Researcher: The target is a transposase DDE domain-containing protein from Bacillaceae.

Target sequence: MRHELAKRGQHHAYAVVDSMPIELCHAARMYRVKRFQGIADIGLCALKKQWYYGFKLTDQGLPMGYVVTEASCHDRAAAETVMTQIPHPFNLGDNGFISSEWQKKLYEAYQIAFWTPSRKNQKHRPSASWERWLKQKRKVIETVFSVLVDQYRITEIRANSIAGFEVALDGILLAYSLVTLGLVER

Starting minibinder: MSKRELLELVKRSDSPVPMRLLKRRLYEKYGQDAVDIVNDIVYNRGGSIRMKRDMLEFFINDLQ

All structures and binding effects here are computed, and however plausible, they are not measurements.

The first mutant combines Ile41Asn, Phe59Leu and Asp62Asn. Binder Ile41 packs on the target's Trp130 and Phe59 on its Trp133, while Asp62 hydrogen-bonds to Trp133 and forms a salt bridge with Lys137. Is this a predicted upgrade?

Modeller: No, a large downgrade, with no reliable pose. Weakening the hydrophobic cover on the tryptophans and removing a charge pair could each contribute.

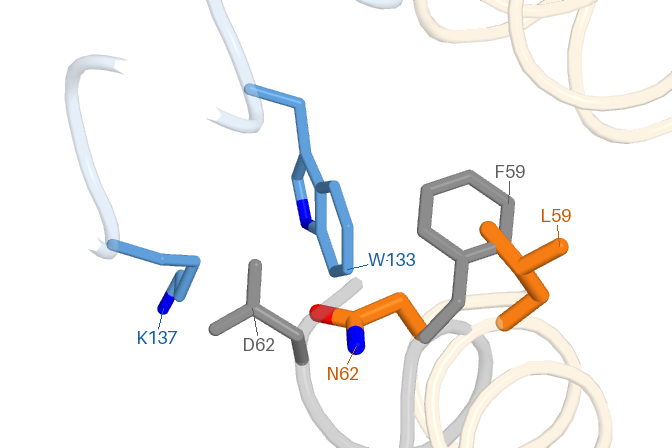
Asp62Asn and Phe59Leu laid onto the earlier pose near Trp133 and Lys137, with old side chains gray, new ones orange and target residues blue. In every panel, a dashed line is a polar contact in that particular model; some don't hold up in repeat predictions, and the text doesn't count them.

Researcher: Next come Asp40Glu, Asn44Leu and Gly46Gln. Asp40 contacts the target's Ser127 and Trp130, Asn44 packs on its Trp115, and Gly46 grazes Tyr107, Ala113 and Phe114. Is predicted affinity enhanced?

Modeller: Yes, enhanced, making this the current lead. Glu40 packs on Trp130, Leu44 has no consistent contact, and Gln46 packs on Tyr107 while its backbone hydrogen-bonds to Trp115. That loop anchor may help, but no substitution is isolated.

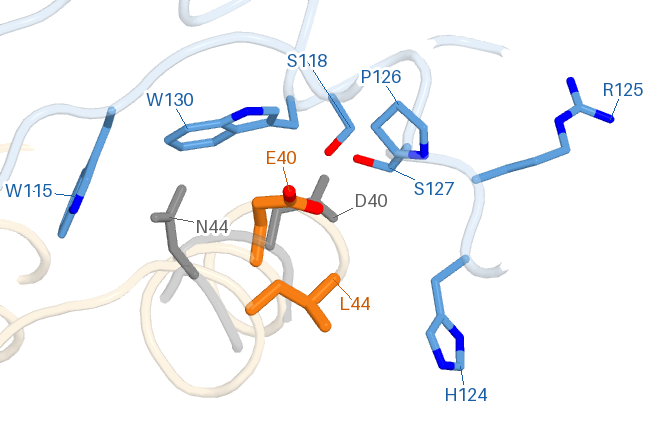
Asp40Glu and Asn44Leu near target Trp115, Ser127 and Trp130.

Researcher: Assess Met55Phe in helix 4, where the methionine packs on the target's Phe90, Trp115 and Trp133.

Modeller: It is likely to lose affinity. Phe55 keeps the same partners, but binder Met51 trades target Gln111 for Ala113, and binder Phe58 loses target Lys137. The rigid ring may displace its neighbours in this setting.

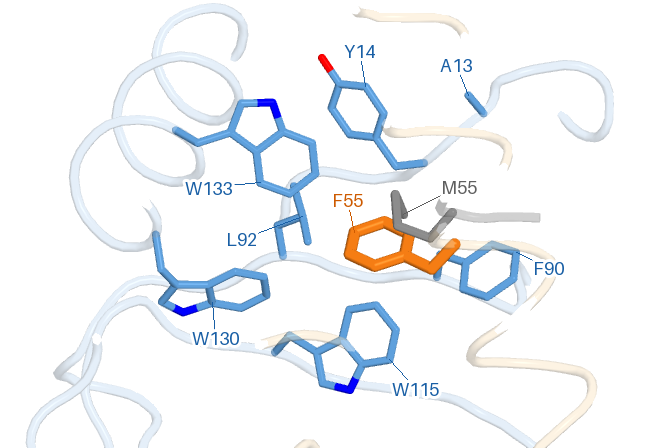
Met55Phe among target Phe90, Trp115 and Trp133.

Researcher: Are Asp36Arg, Glu40Arg and Gln46Phe together an upgrade? The old residues pack on the target's Ser127, Trp130 and Tyr107, respectively.

Modeller: No, a steep predicted downgrade, and the binder cannot be placed with confidence. Two charge reversals may suit this arginine- and lysine-bearing region poorly, though Phe46 could also be responsible.

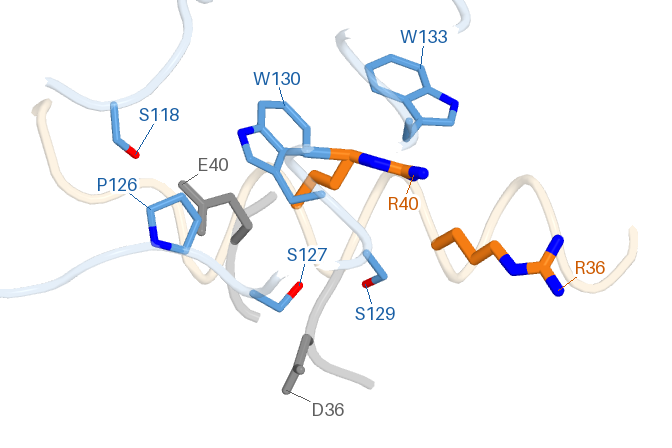
Glu40Arg and Asp36Arg near target Ser127, Ser129 and Trp130.

Researcher: Does Glu40Asp with Arg45Ser enhance affinity? Glu40 rests on target Trp130. Arg45 packs on the target's Trp115 and Trp130 and hydrogen-bonds to Ser118 and the Thr116 backbone.

Modeller: No, predicted affinity is diminished. Asp40 hydrogen-bonds to Ser127 and packs on Pro126 and Trp130, while Ser45 only brushes Trp115. Either substitution could explain the loss.

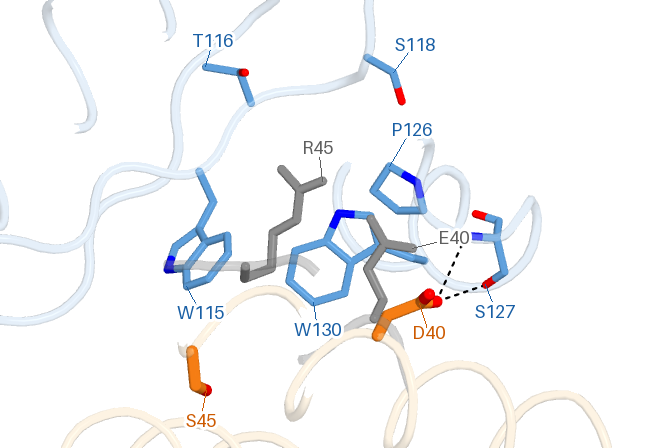
Glu40Asp and Arg45Ser near target Trp115, Ser118, Ser127 and Trp130.

Researcher: Then assess Arg45Ser alone, removing those same arginine contacts.

Modeller: It is likely to gain a great deal of affinity, and becomes the current lead. Ser45 makes no lasting contact, but the pose shifts: binder Glu40 reaches target Ser127, and binder Tyr43 packs on target Ser118 and hydrogen-bonds to Asn121. The bulky arginine may have obstructed this fit. The previous mutant differs only by Asp40, so glutamate is favored alongside Ser45.

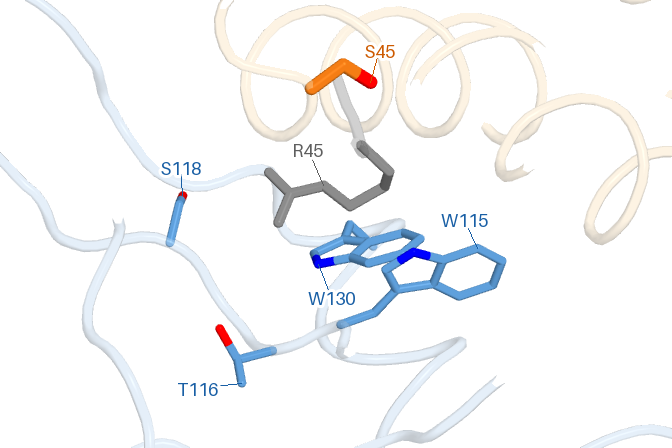
Arg45Ser near target Trp115, Thr116, Ser118 and Trp130.

Researcher: Is Arg50Tyr with Met51Leu an upgrade? Both old side chains lie against the target's Tyr107.

Modeller: No, more of a predicted sidegrade, so the current lead stays. Tyr50 hardly reaches Tyr107, while Leu51 packs on Tyr107, Ala113 and Trp115. The two effects may cancel.

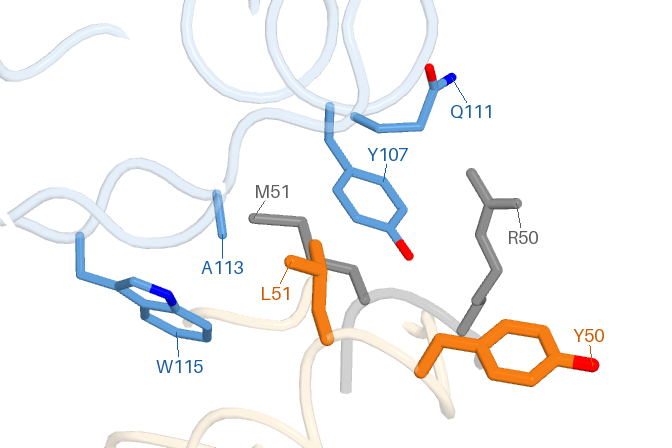
Met51Leu and Arg50Tyr near target Tyr107, Ala113 and Trp115.

Researcher: Do Asp36Gln and Ile37Leu enhance affinity? Asp36 skims the target's Ser127 and Ser129, and Ile37 packs on Ser129, Trp130 and Trp133.

Modeller: No, it is greatly diminished in the prediction. Gln36 hydrogen-bonds to Ser129 and Leu37 keeps the same partners, but binder Phe59 and Asp62 stop packing on Trp133. Leucine's different branching might disturb the fit around that ring.

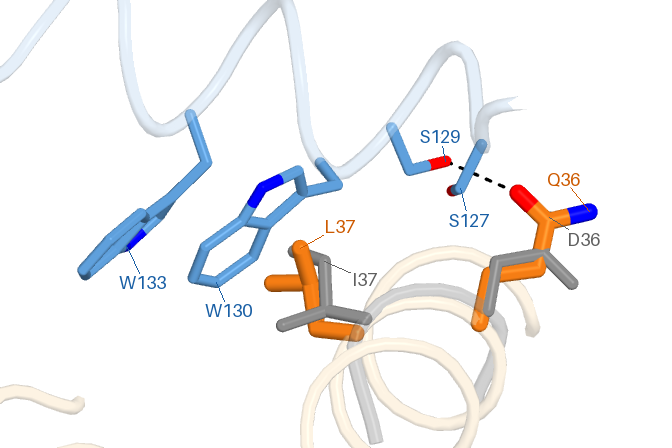
Ile37Leu and Asp36Gln near target Ser129, Trp130 and Trp133.

Researcher: Assess Ile41Val with Met55Phe. Ile41 touches target Trp130, and Met55 now touches both Trp115 and Trp130.

Modeller: The pair is likely to gain affinity, and becomes the current lead. Val41 packs on both tryptophans, and Phe55 also reaches Phe90 and Trp133, although binder Asp62 loses Trp133. Phe55 alone fared worse earlier, so the smaller valine or the shifted pose may make room for it.

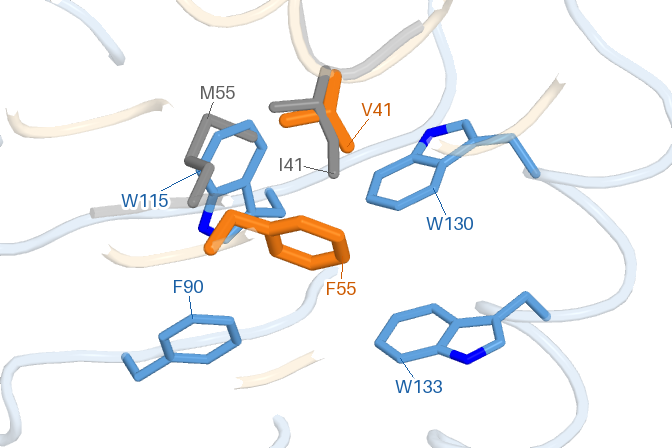
Met55Phe and Ile41Val among target Phe90, Trp115, Trp130 and Trp133.

Researcher: Glu40 now hydrogen-bonds to the target's Ser118 and His124 and packs on Ser127 and Trp130. Is Glu40Ile an upgrade?

Modeller: No, a severe predicted downgrade, leaving the pose uncertain. Isoleucine cannot supply those side-chain hydrogen bonds, which probably hold helix 3 against the target's loop.

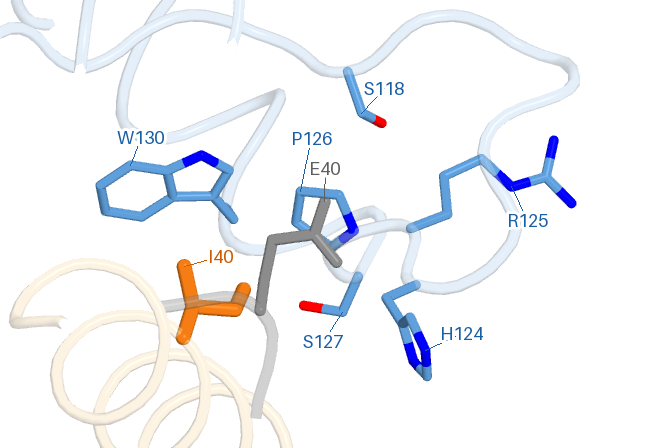
Glu40Ile near target Ser118, His124, Ser127 and Trp130.

Researcher: Does Glu40Ser, replacing the same glutamate, enhance affinity?

Modeller: No, expected affinity falls sharply, again without a trustworthy pose. Serine is polar but short and uncharged, so reach or charge seems to matter too.

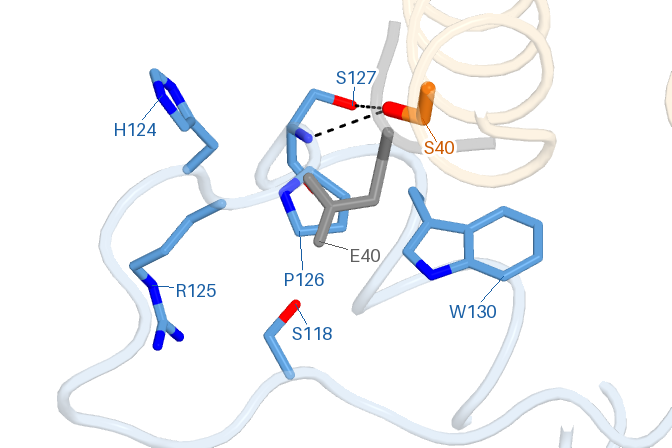
Glu40Ser near target Ser118, His124, Ser127 and Trp130.

Researcher: Assess the reversions Glu40Asp, Gln46Gly and Phe55Met. Besides Glu40's contacts, Gln46 hydrogen-bonds to the target's Ser100 backbone, and Phe55 sits among Phe90 and the three tryptophans.

Modeller: They are likely to lose much affinity. Asp40 bonds to Ser127 instead of Ser118 and His124, Gly46 has no stable contact, and Met55 keeps the aromatic partners. Binder Tyr43 also loses its bond to Asn121. A looser hold on the target's loop is plausible, though the substitutions cannot be separated here.

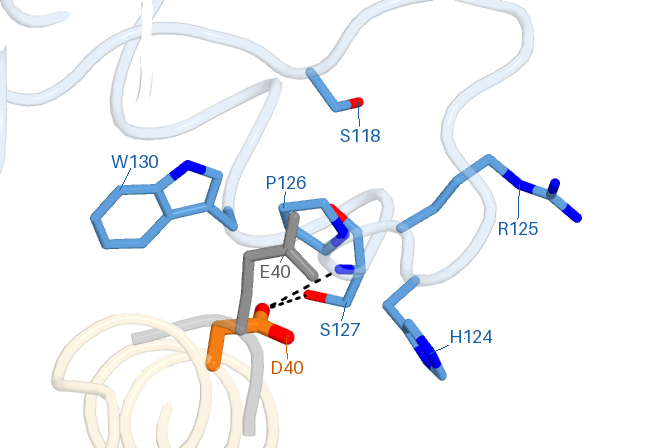
Glu40Asp near target Ser118, His124, Pro126 and Ser127.

Researcher: Is Tyr43Asn an upgrade? This helix 3 tyrosine packs on the target's Ser118 and His124 and hydrogen-bonds to Asn121.

Modeller: No, a major predicted downgrade. Asn43 only just meets His124, and is probably too short to replace either the ring's packing or the hydroxyl's bond.

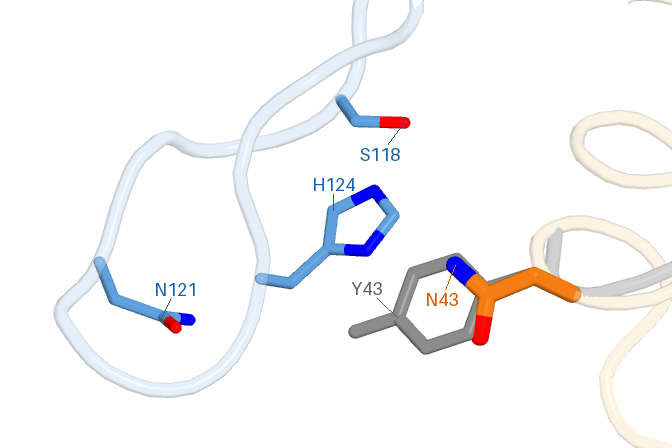
Tyr43Asn near target Ser118, Asn121 and His124.

Researcher: Do Tyr43Phe, Arg50Ile and Phe55Leu enhance affinity? Tyr43 has those loop contacts, Arg50 lies on target Tyr107, and Phe55 fills the aromatic cluster.

Modeller: No, computed affinity is much diminished. Phe43 keeps the packing but loses the Asn121 bond, Ile50 scarcely contacts Tyr107, and Leu55 misses Phe90 and Trp133. Any of these losses could matter.

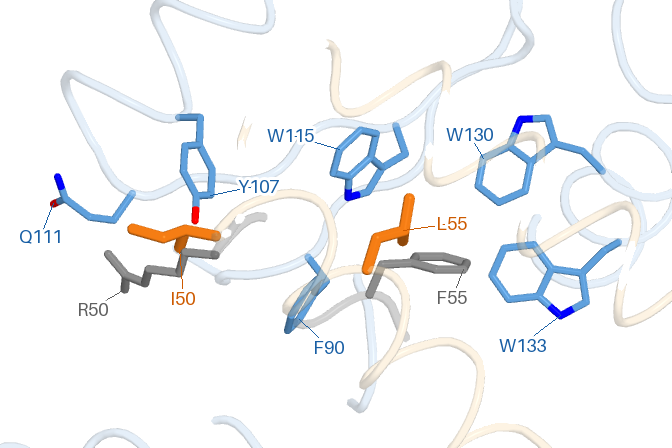
Phe55Leu and Arg50Ile near target Phe90, Tyr107, Trp115 and Trp133.

Researcher: Assess Ile37Leu with Phe59Met. Both old residues pack on target Trp133, and Ile37 also meets Ser129 and Trp130.

Modeller: This mutant is likely to lose considerable affinity. Leu37 retains its partners, but Met59 makes no steady contact, perhaps leaving Trp133 less covered. Both Leu37 mutants fare badly, though neither isolates it.

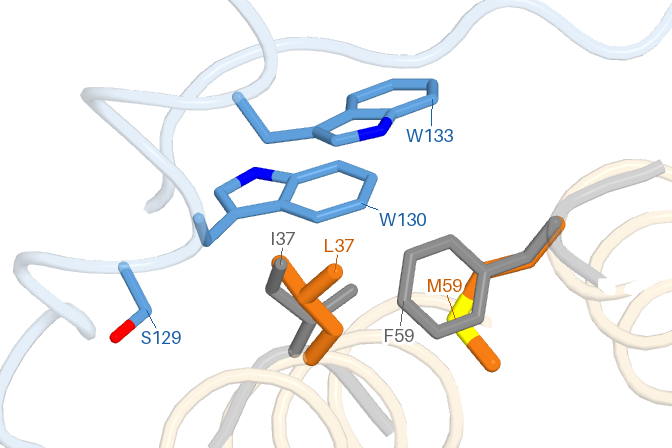
Ile37Leu and Phe59Met near target Ser129, Trp130 and Trp133.

Researcher: Which design is best overall?

Modeller: The current lead, carrying Asp40Glu, Ile41Val, Asn44Leu, Arg45Ser, Gly46Gln and Met55Phe. It is predicted to bind far better than the starting design, with a confidently modelled interface.

Final sequence: MSKRELLELVKRSDSPVPMRLLKRRLYEKYGQDAVDIVNEVVYLSQGSIRMKRDFLEFFINDLQ

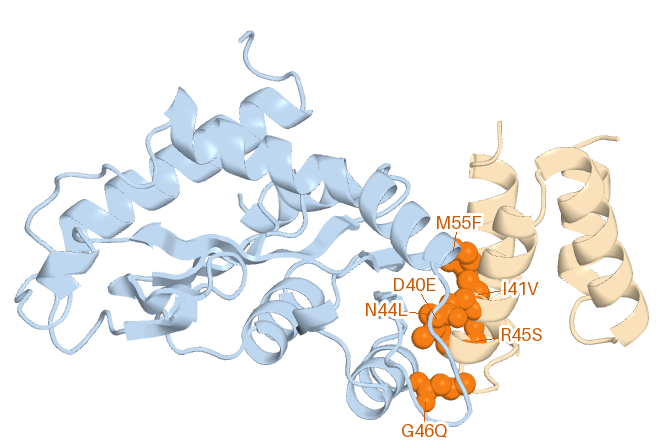
The final complex, with the target pale blue, the binder pale orange and side chains that differ from the start as orange spheres.

Researcher: What does this target want from a binder?

Modeller: The predictions favor hydrophobic cover for the target's Phe90, Trp115, Trp130 and Trp133, supplied by binder Ile37, Val41, Leu44, Met51, Phe55, Phe58 and Phe59. Phenylalanine at 55 is favored only in the setting that includes Val41 and Ser45.

The target's loop from Ser118 to His124 appears to need long hydrogen-bonding side chains, namely binder Glu40 and Tyr43, with a small residue at 45. At the edges, binder Asp33 and Asp62 pair with target Arg132 and Lys137, and binder Gln46 reaches target Ser100.

The predictions argue against arginine at 45, a shorter or nonpolar residue at 40, and asparagine at 43. Leucine at 37, replacements for Phe59 and positive charges at 36 and 40 also look unfavorable, though that evidence comes only from combined substitutions.